Designing a minibinder against Immunity protein 42

An arginine on a strand of Immunity protein 42, from Morganellaceae, places a positive charge among the serines and hydrophobic side chains of the site considered here. The binder is an 84-residue miniprotein. All structures and binding outcomes below are computational estimates, and none has been measured.

Target sequence, possibly one domain of the protein: MYYFEFSYPDGTVSENFILEKYRDFFMSYSENKYIWTKSHTTLASRYFSENRKIISTLFFSHHSEQGTFSLLYSHGSSGFYSLGDKDKMDQLIDLDGQLDLIFVGACIPPEKAFLAIEDFAKNPLEPSERIDWINAKDIDMTEKYRLLGLDDLEDLD

Starting binder: MKRKLTKREQRILDKLADKIDELIEALGDDNIEAEVDEDSISVYFYSDKGVTIDTVFMSDDGALIDNGPILKSLKSKLNHKLNN

This is the structural model for those sequences.
């Protein structure tokens, strides 16, 4: 039987969707932002097959200075980033100096992040239709690979 | 059936696997293991409560998808160990 693992801003984890823990945080973000920054900088909620294989993931990175979030939805062999500002998708920042890299253009307000996790709970097999996404294939990954030390391949055949 | 990765895609994964192995080796923690597949790398974090798995994979369209910040997590653990 298929099941969820929901990770919540306060650091708790549950197989059950607890609406209040997401809604209260994201929809009253200014009041509750301190909860996240004390617990962790990233958060992942996952959907599993009956054999404990990851089917899909909704991954969050918190940009605490801006009060925004970068989301990554993955399913099977596909990945999608939340799309906030397409003109900034070529800009990459390291949120904590420890390679917590996000594309600036992927950052969206808390209210849209809430829509995404709510829709993930309703249908984890598709990205939310209530926010905009960009397929990872359409993003220039050159700078990401360079910062990670993965790409000096421009000199290779 | 899985698609065959391009040479560039395979080299990216190989380099990432090497970086992950280096960090795991530096940590020396028997409760952290890596598994490398053709198109993905999974890192297993074992504890008394079970196992947590972080995976990075190469998408069908050639994009590196990180379902968990593996390098960040390993670097953070190593920095904590070295500062104690």
């Amino acid at each position: 039987m298929y099941y969820f693992e929901f990770s919540y801003p306060d650091g708790t984890v549950s197989e059950n969707f607890i609406l209040e823990k997401y809604r209260d945080f994201f929809m009253s973000y200014s009041e509750n932002k301190y909860i996240w920054t004390k617990s962790h900088t990233t958060l992942a909620s996952r959907y599993f097959s009956e054999n404990r294989k990851i089917i899909s993931t909704l991954f969050f990175s918190h940009h605490s200075e801006q009060g925004t979030f970068s989301l990554l939805y993955s399913h099977g062999s596909s990945g999608f980033y939340s799309l906030g500002d397409k003109d900034k998708m070529d800009q990459l920042i390291d949120l904590d100096g420890q390679l917590d890299l996000i594309f600036v253009g992927a950052c969206i307000p808390p209210e849209k992040a809430f829509l995404a996790i709510e829709d993930f709970a309703k249908n984890p097999l598709e990205p939310s239709e209530r926010i905009d996404w960009i397929n990872a294939k359409d993003i220039d990954m050159t700078e990401k690979y360079r910062l990670l030390g993965l790409d000096d391949l421009e000199d290779l055949d | 059936m899985k698609r065959k990765l391009t040479k560039r895609e395979q080299r990216i994964l190989d380099k990432l696997a090497d970086k992950i192995d280096e960090l795991i080796e530096a940590l020396g923690d028997d409760n952290i293991e890596a598994e490398v597949d053709e198109d993905s790398i999974s890192v297993y974090f074992y504890s008394d409560k079970g196992v947590t798995i972080d995976t990075v994979f190469m998408s069908d369209d050639g994009a590196l998808i990180d379902n968990g910040p593996i390098l960040k997590s390993l670097k953070s653990k190593l920095n904590h160990k070295l500062n104690n």

That arginine is the target's Arg46, which forms a salt bridge with the binder's Asp54. The binder's first helix lies against target Tyr145, Leu150 and Leu153, its third and fourth strands cover the region around Ser74 and Ser77, and its second helix reaches Asp96, Leu99 and Asp100. Each variant is made from, and compared with, the best design so far, called the template. Edits always refer to the binder.

1. G62F puts an aromatic ring on the fourth strand, where glycine only grazes target Tyr145. Predicted binding is much weaker, and no reliable pose emerges. A position that holds glycine may simply lack room for so large a side chain.

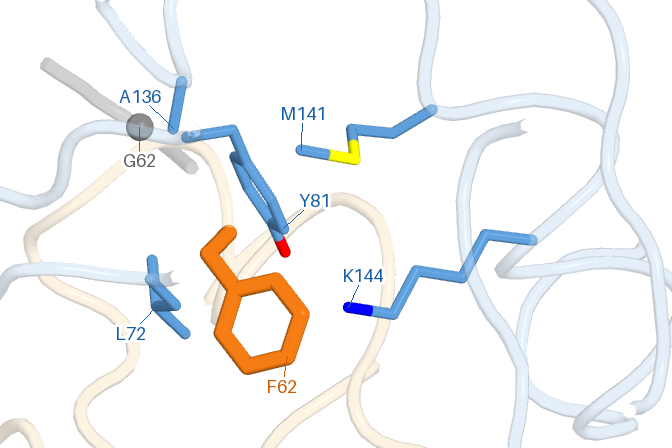
G62F laid onto the template's pose near target Leu72, Tyr81, Ala136, Met141 and Lys144, with the old side chain gray, the new one orange and target residues blue. These views use one predicted model apiece and draw its polar contacts as dashes; the text goes by what most predictions agree on, which may be fewer bonds.

2. K72L replaces a second-helix lysine that hydrogen-bonds to target Thr41 and forms salt bridges with Asp96 and Asp100. The variant underperforms in silico. Leucine rests against Thr42 and Asp100, the pose shifts, and the backbone hydrogen bond from binder Asp60 to target Ser77 is lost. A purely hydrocarbon side chain probably suits this acidic patch poorly.

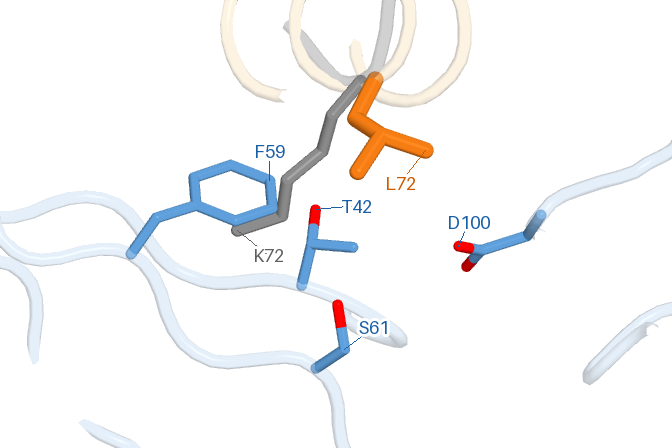
K72L, with the old binder laid onto the new pose, near target Thr42, Phe59 and Asp100.

3. K72H exchanges the same lysine, with its links to target Thr41, Asp96 and Asp100, for histidine. Predicted affinity increases, and this variant becomes the template. Histidine hydrogen-bonds to Asp96 and lies against Gln98, Leu99 and Asp100, while binder Lys75 gains contact with Gln98. The salt bridges seem dispensable when a ring supplies both a polar partner and a packing surface.

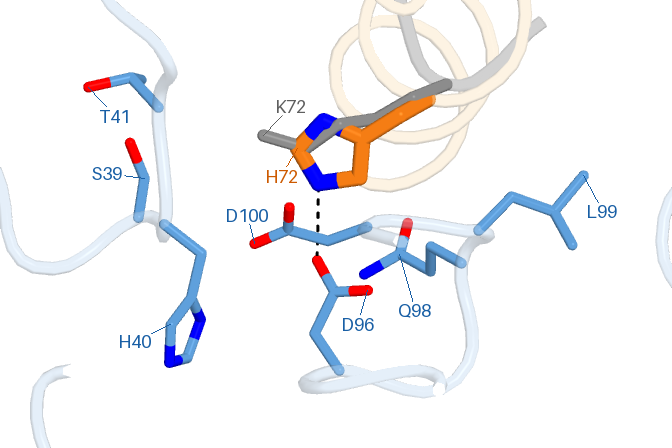
K72H among target Thr41, Asp96, Gln98, Leu99 and Asp100.

4. F57Y adds a hydroxyl to the third-strand phenylalanine that sits against target Ser74 and Ser77. Predicted affinity decreases sharply. Tyrosine touches Gly76 and Ser77 in a shifted pose, and binder Asp60 loses its backbone hydrogen bond to Ser77. The fit may be too close to accept even one extra oxygen.

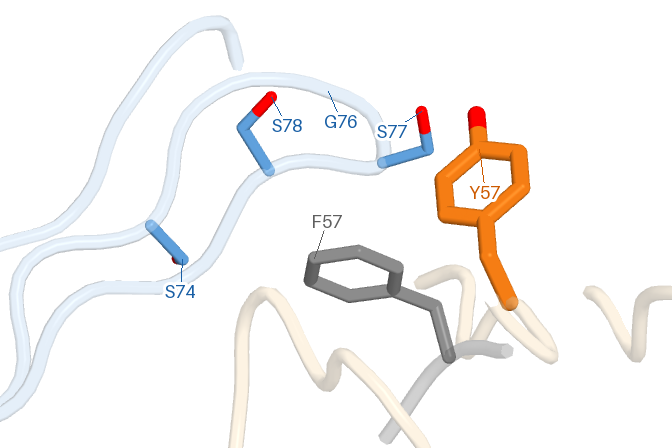
F57Y beside target Ser74, Gly76, Ser77 and Ser78.

5. F57V and D60W together replace the ring on target Ser74 and Ser77 and the loop aspartate whose backbone bonds to Ser77. Predicted binding is weaker. The binder adopts a different pose, with valine on target Ile54 and tryptophan finding no lasting partner. Disturbing two neighbors of Ser77 plausibly frees the binder to move, though the effects of the edits cannot be separated.

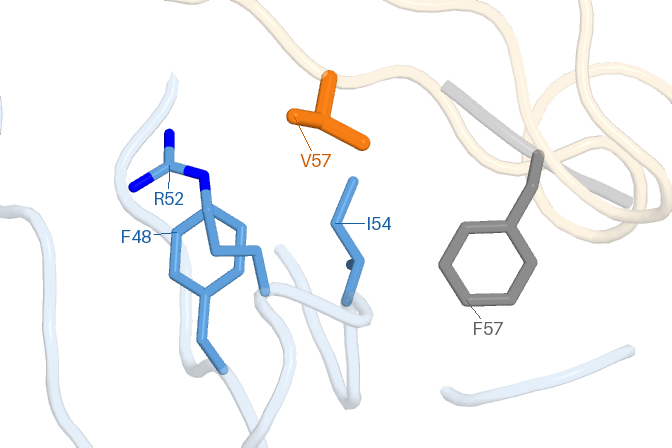
F57V, with the old binder laid onto the new pose, near target Phe48, Arg52 and Ile54.

6. I53H and P69S change a third-strand isoleucine whose backbone hydrogen-bonds to target Arg46 and a loop proline that touches Thr42 and Phe59. The pair outperforms the template in silico, and both edits are carried forward. His53 meets target Ile54, Ser69 stays on Phe59, and binder Lys19 gains Leu148, although binder Leu64 loses a backbone hydrogen bond to Lys144. New packing or a more flexible loop could be responsible, and neither edit can take the credit alone.

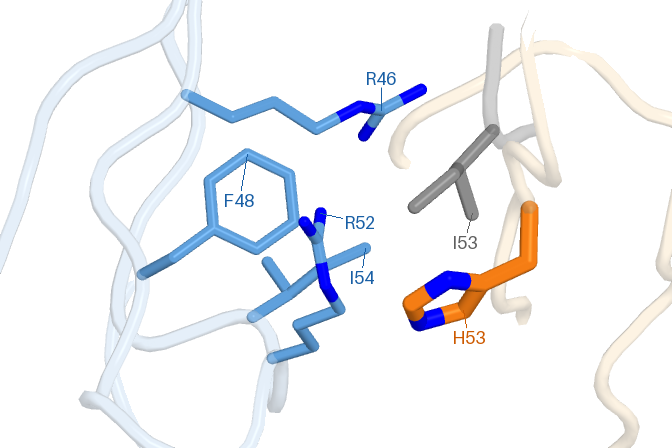
I53H near target Arg46, Phe48, Arg52 and Ile54.

7. F57M trades the ring on target Ser74 and Ser77 for a flexible, sulfur-containing chain. Predicted affinity falls steeply, and the binder has no dependable placement. Methionine is hydrophobic too, so the result suggests that the ring's flat, rigid shape matters.

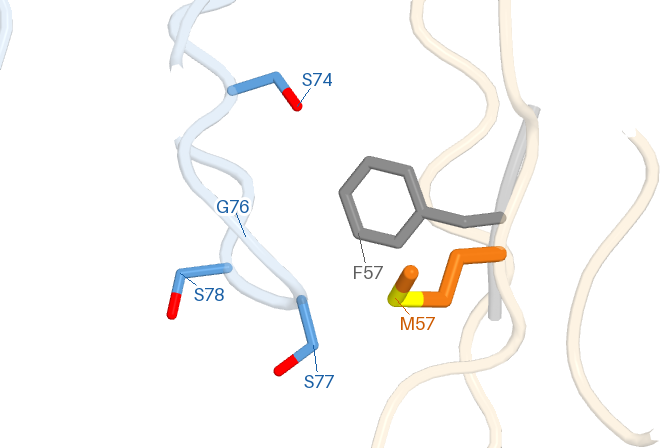
F57M with target Ser74, Gly76, Ser77 and Ser78.

8. R11K keeps the positive charge of a first-helix arginine that, in this template, forms a salt bridge with target Glu154. The variant underperforms by a wide margin in silico. Lysine pairs with Asp155 instead. Arginine's longer reach and broad guanidinium group may matter, but the swap of partners does not explain so large a drop.

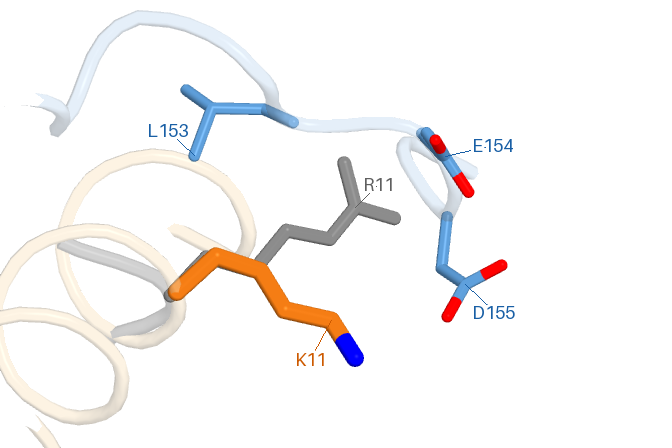
R11K near target Leu153, Glu154 and Asp155.

9. F57L substitutes a branched aliphatic side chain for the phenylalanine on target Ser74 and Ser77. Predicted binding is far weaker. Leucine retains only Ser77, binder Asn67 loses its contacts with Arg46 and Thr57, and binder Ser69 leaves Phe59. These more distant losses suggest that the ring helps seat the neighboring loop as well.

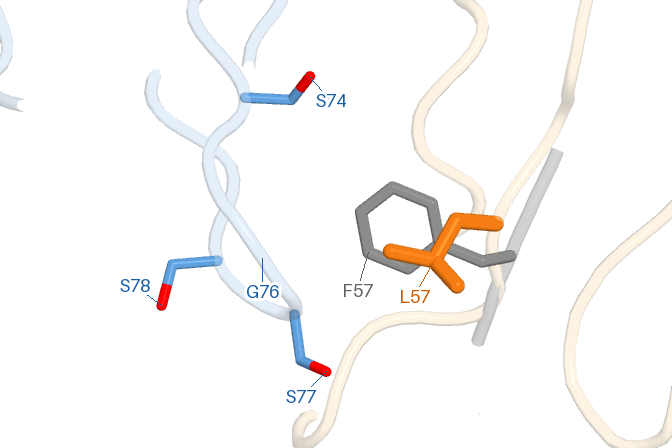
F57L against target Ser74, Gly76, Ser77 and Ser78.

10. S69D introduces a negative charge at the loop serine resting on target Phe59. Predicted affinity decreases greatly. The aspartate ends up close to target Asp100, and binder Asn67 loses its backbone hydrogen bond to Arg46. Repulsion between the carboxylates is the likely cause, and new backbone hydrogen bonds elsewhere, to Arg46 and Gln98, apparently cannot offset it.

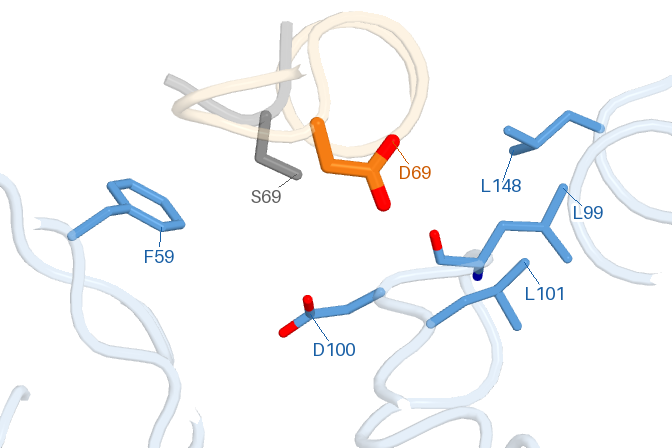
S69D near target Phe59, Leu99 and Asp100.

11. R11I and D61P remove the arginine paired with target Glu154 and the loop aspartate that touches Lys137. In silico, the variant badly underperforms, with no trustworthy pose. Isoleucine cannot form the salt bridge, and proline may constrain the loop next to binder Asp60, so either edit or both could be at fault.

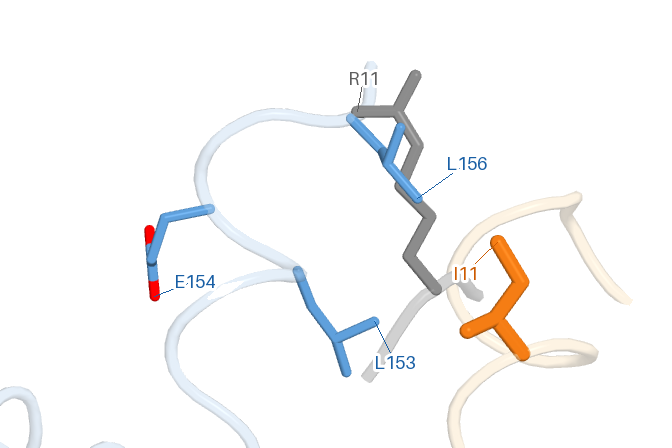
R11I near target Leu153, Glu154 and Leu156.

12. K15M replaces a first-helix lysine that leans on target Leu150. Predicted binding is stronger, and the edit joins the template. Methionine keeps Leu150 and also reaches Asp152 and Leu153. Although this stretch of the target is rich in acids, the position faces its leucines, which probably favor a long, uncharged side chain.

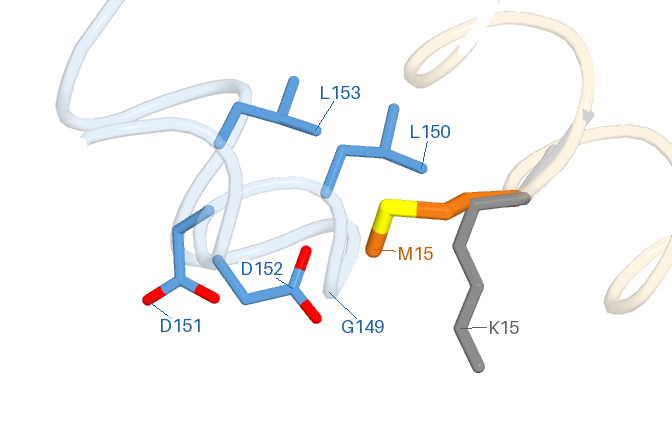
K15M alongside target Leu150, Asp152 and Leu153.

13. F57E puts a carboxylate in place of the ring, which now contacts target Ser74, Gly76 and Ser77. A large decrease in predicted affinity follows, and the pose becomes uncertain. Glutamate lacks the flat packing face and would probably have to shed water without finding a compensating charge.

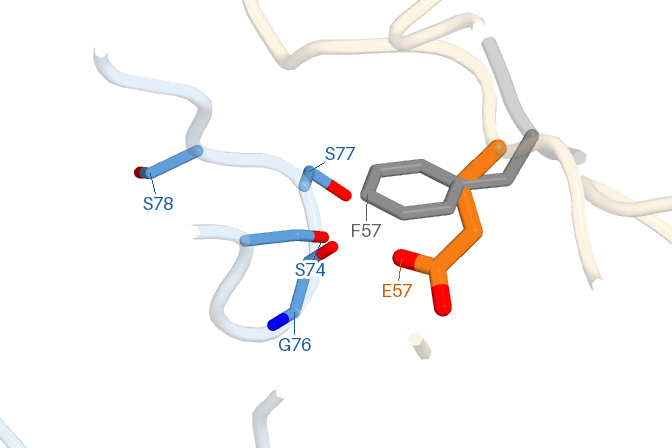
F57E with target Ser74, Gly76, Ser77 and Ser78.

14. D61G and A63I alter the loop aspartate on target Lys137 and the fourth-strand alanine on Ala136. Predicted binding is much weaker. Glycine makes no persistent contact, isoleucine meets Met141, and binder Asp60 loses its hold on Ser77, although binder Ser59 gains a hydrogen bond there. A looser loop, a bulkier strand residue or both may displace this segment.

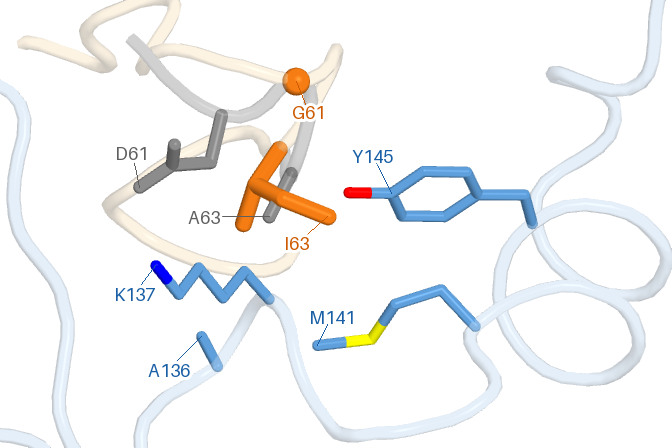
A63I and D61G near target Ala136, Lys137, Met141 and Tyr145.

15. F57Y and S59Y place tyrosines at the phenylalanine covering target Ser74, Gly76 and Ser77 and at a nearby serine that just brushes Ser77. The variant strongly underperforms in silico and yields no convincing pose. Crowding is plausible, but F57Y was already costly alone in an earlier template, so little can be inferred about S59Y.

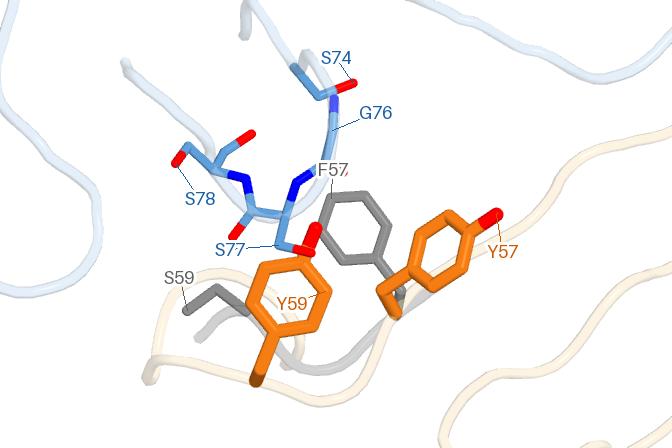
F57Y and S59Y laid onto the template's pose near target Ser74, Gly76, Ser77 and Ser78.

16. R8W brings a large aromatic ring to a first-helix position where arginine touches target Leu153. Predicted affinity decreases substantially. Tryptophan contacts both Leu153 and Leu156, but binder Arg11 loses Leu153, Asn67 loses a hydrogen bond to Arg46, and Ser69 loses Phe59. The local gain appears to disturb the wider fit, and giving up a positive charge near the target's acidic tail may also hurt.

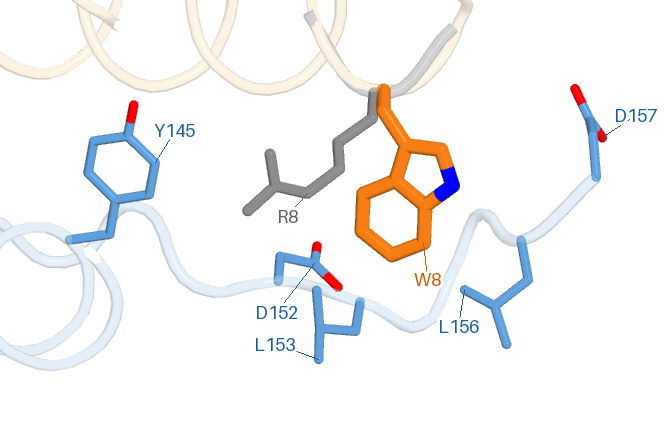
R8W near target Tyr145, Asp152, Leu153, Leu156 and Asp157.

The best design overall is variant 12, which carries K15M, I53H, P69S and K72H. Its predicted binding is much stronger than that of the starting design, and its interface is modelled with confidence.

Final binder: MKRKLTKREQRILDMLADKIDELIEALGDDNIEAEVDEDSISVYFYSDKGVTHDTVFMSDDGALIDNGSILHSLKSKLNHKLNN

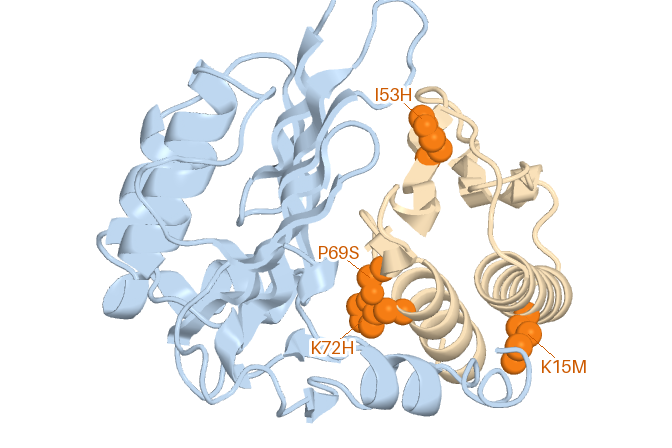
The whole final complex, with the target pale blue, the binder pale orange and side chains that differ from the start as orange spheres.

At the center of the interface, the predictions favor binder Phe57 over target Ser74, Gly76 and Ser77; tyrosine, methionine, leucine and glutamate all fare far worse there. They also favor leaving the adjacent segment intact, with Asp60's backbone bonded to Ser77, Asp61 on Lys137, glycine at 62 and Ala63 on Ala136. Binder Leu64 and Ile65 add packing, and Asp54 and Asn67 engage target Arg46, though these four were never edited.

On the first helix, the predictions favor hydrophobic Met15, beside Ile12, against the target's Leu150 and Leu153 patch, with arginines retained at 8 and 11. Toward the acidic patch at target Asp96 and Asp100, they favor histidine at binder position 72, which can both pack and hydrogen-bond, and an uncharged residue at 69. His53 and Ser69 are supported only as a pair. The changes to avoid, on these predictions, are a negative charge near target Asp100, a purely hydrophobic side chain at 72, added bulk at 8 or 62, and anything that unseats the binder from target Ser77.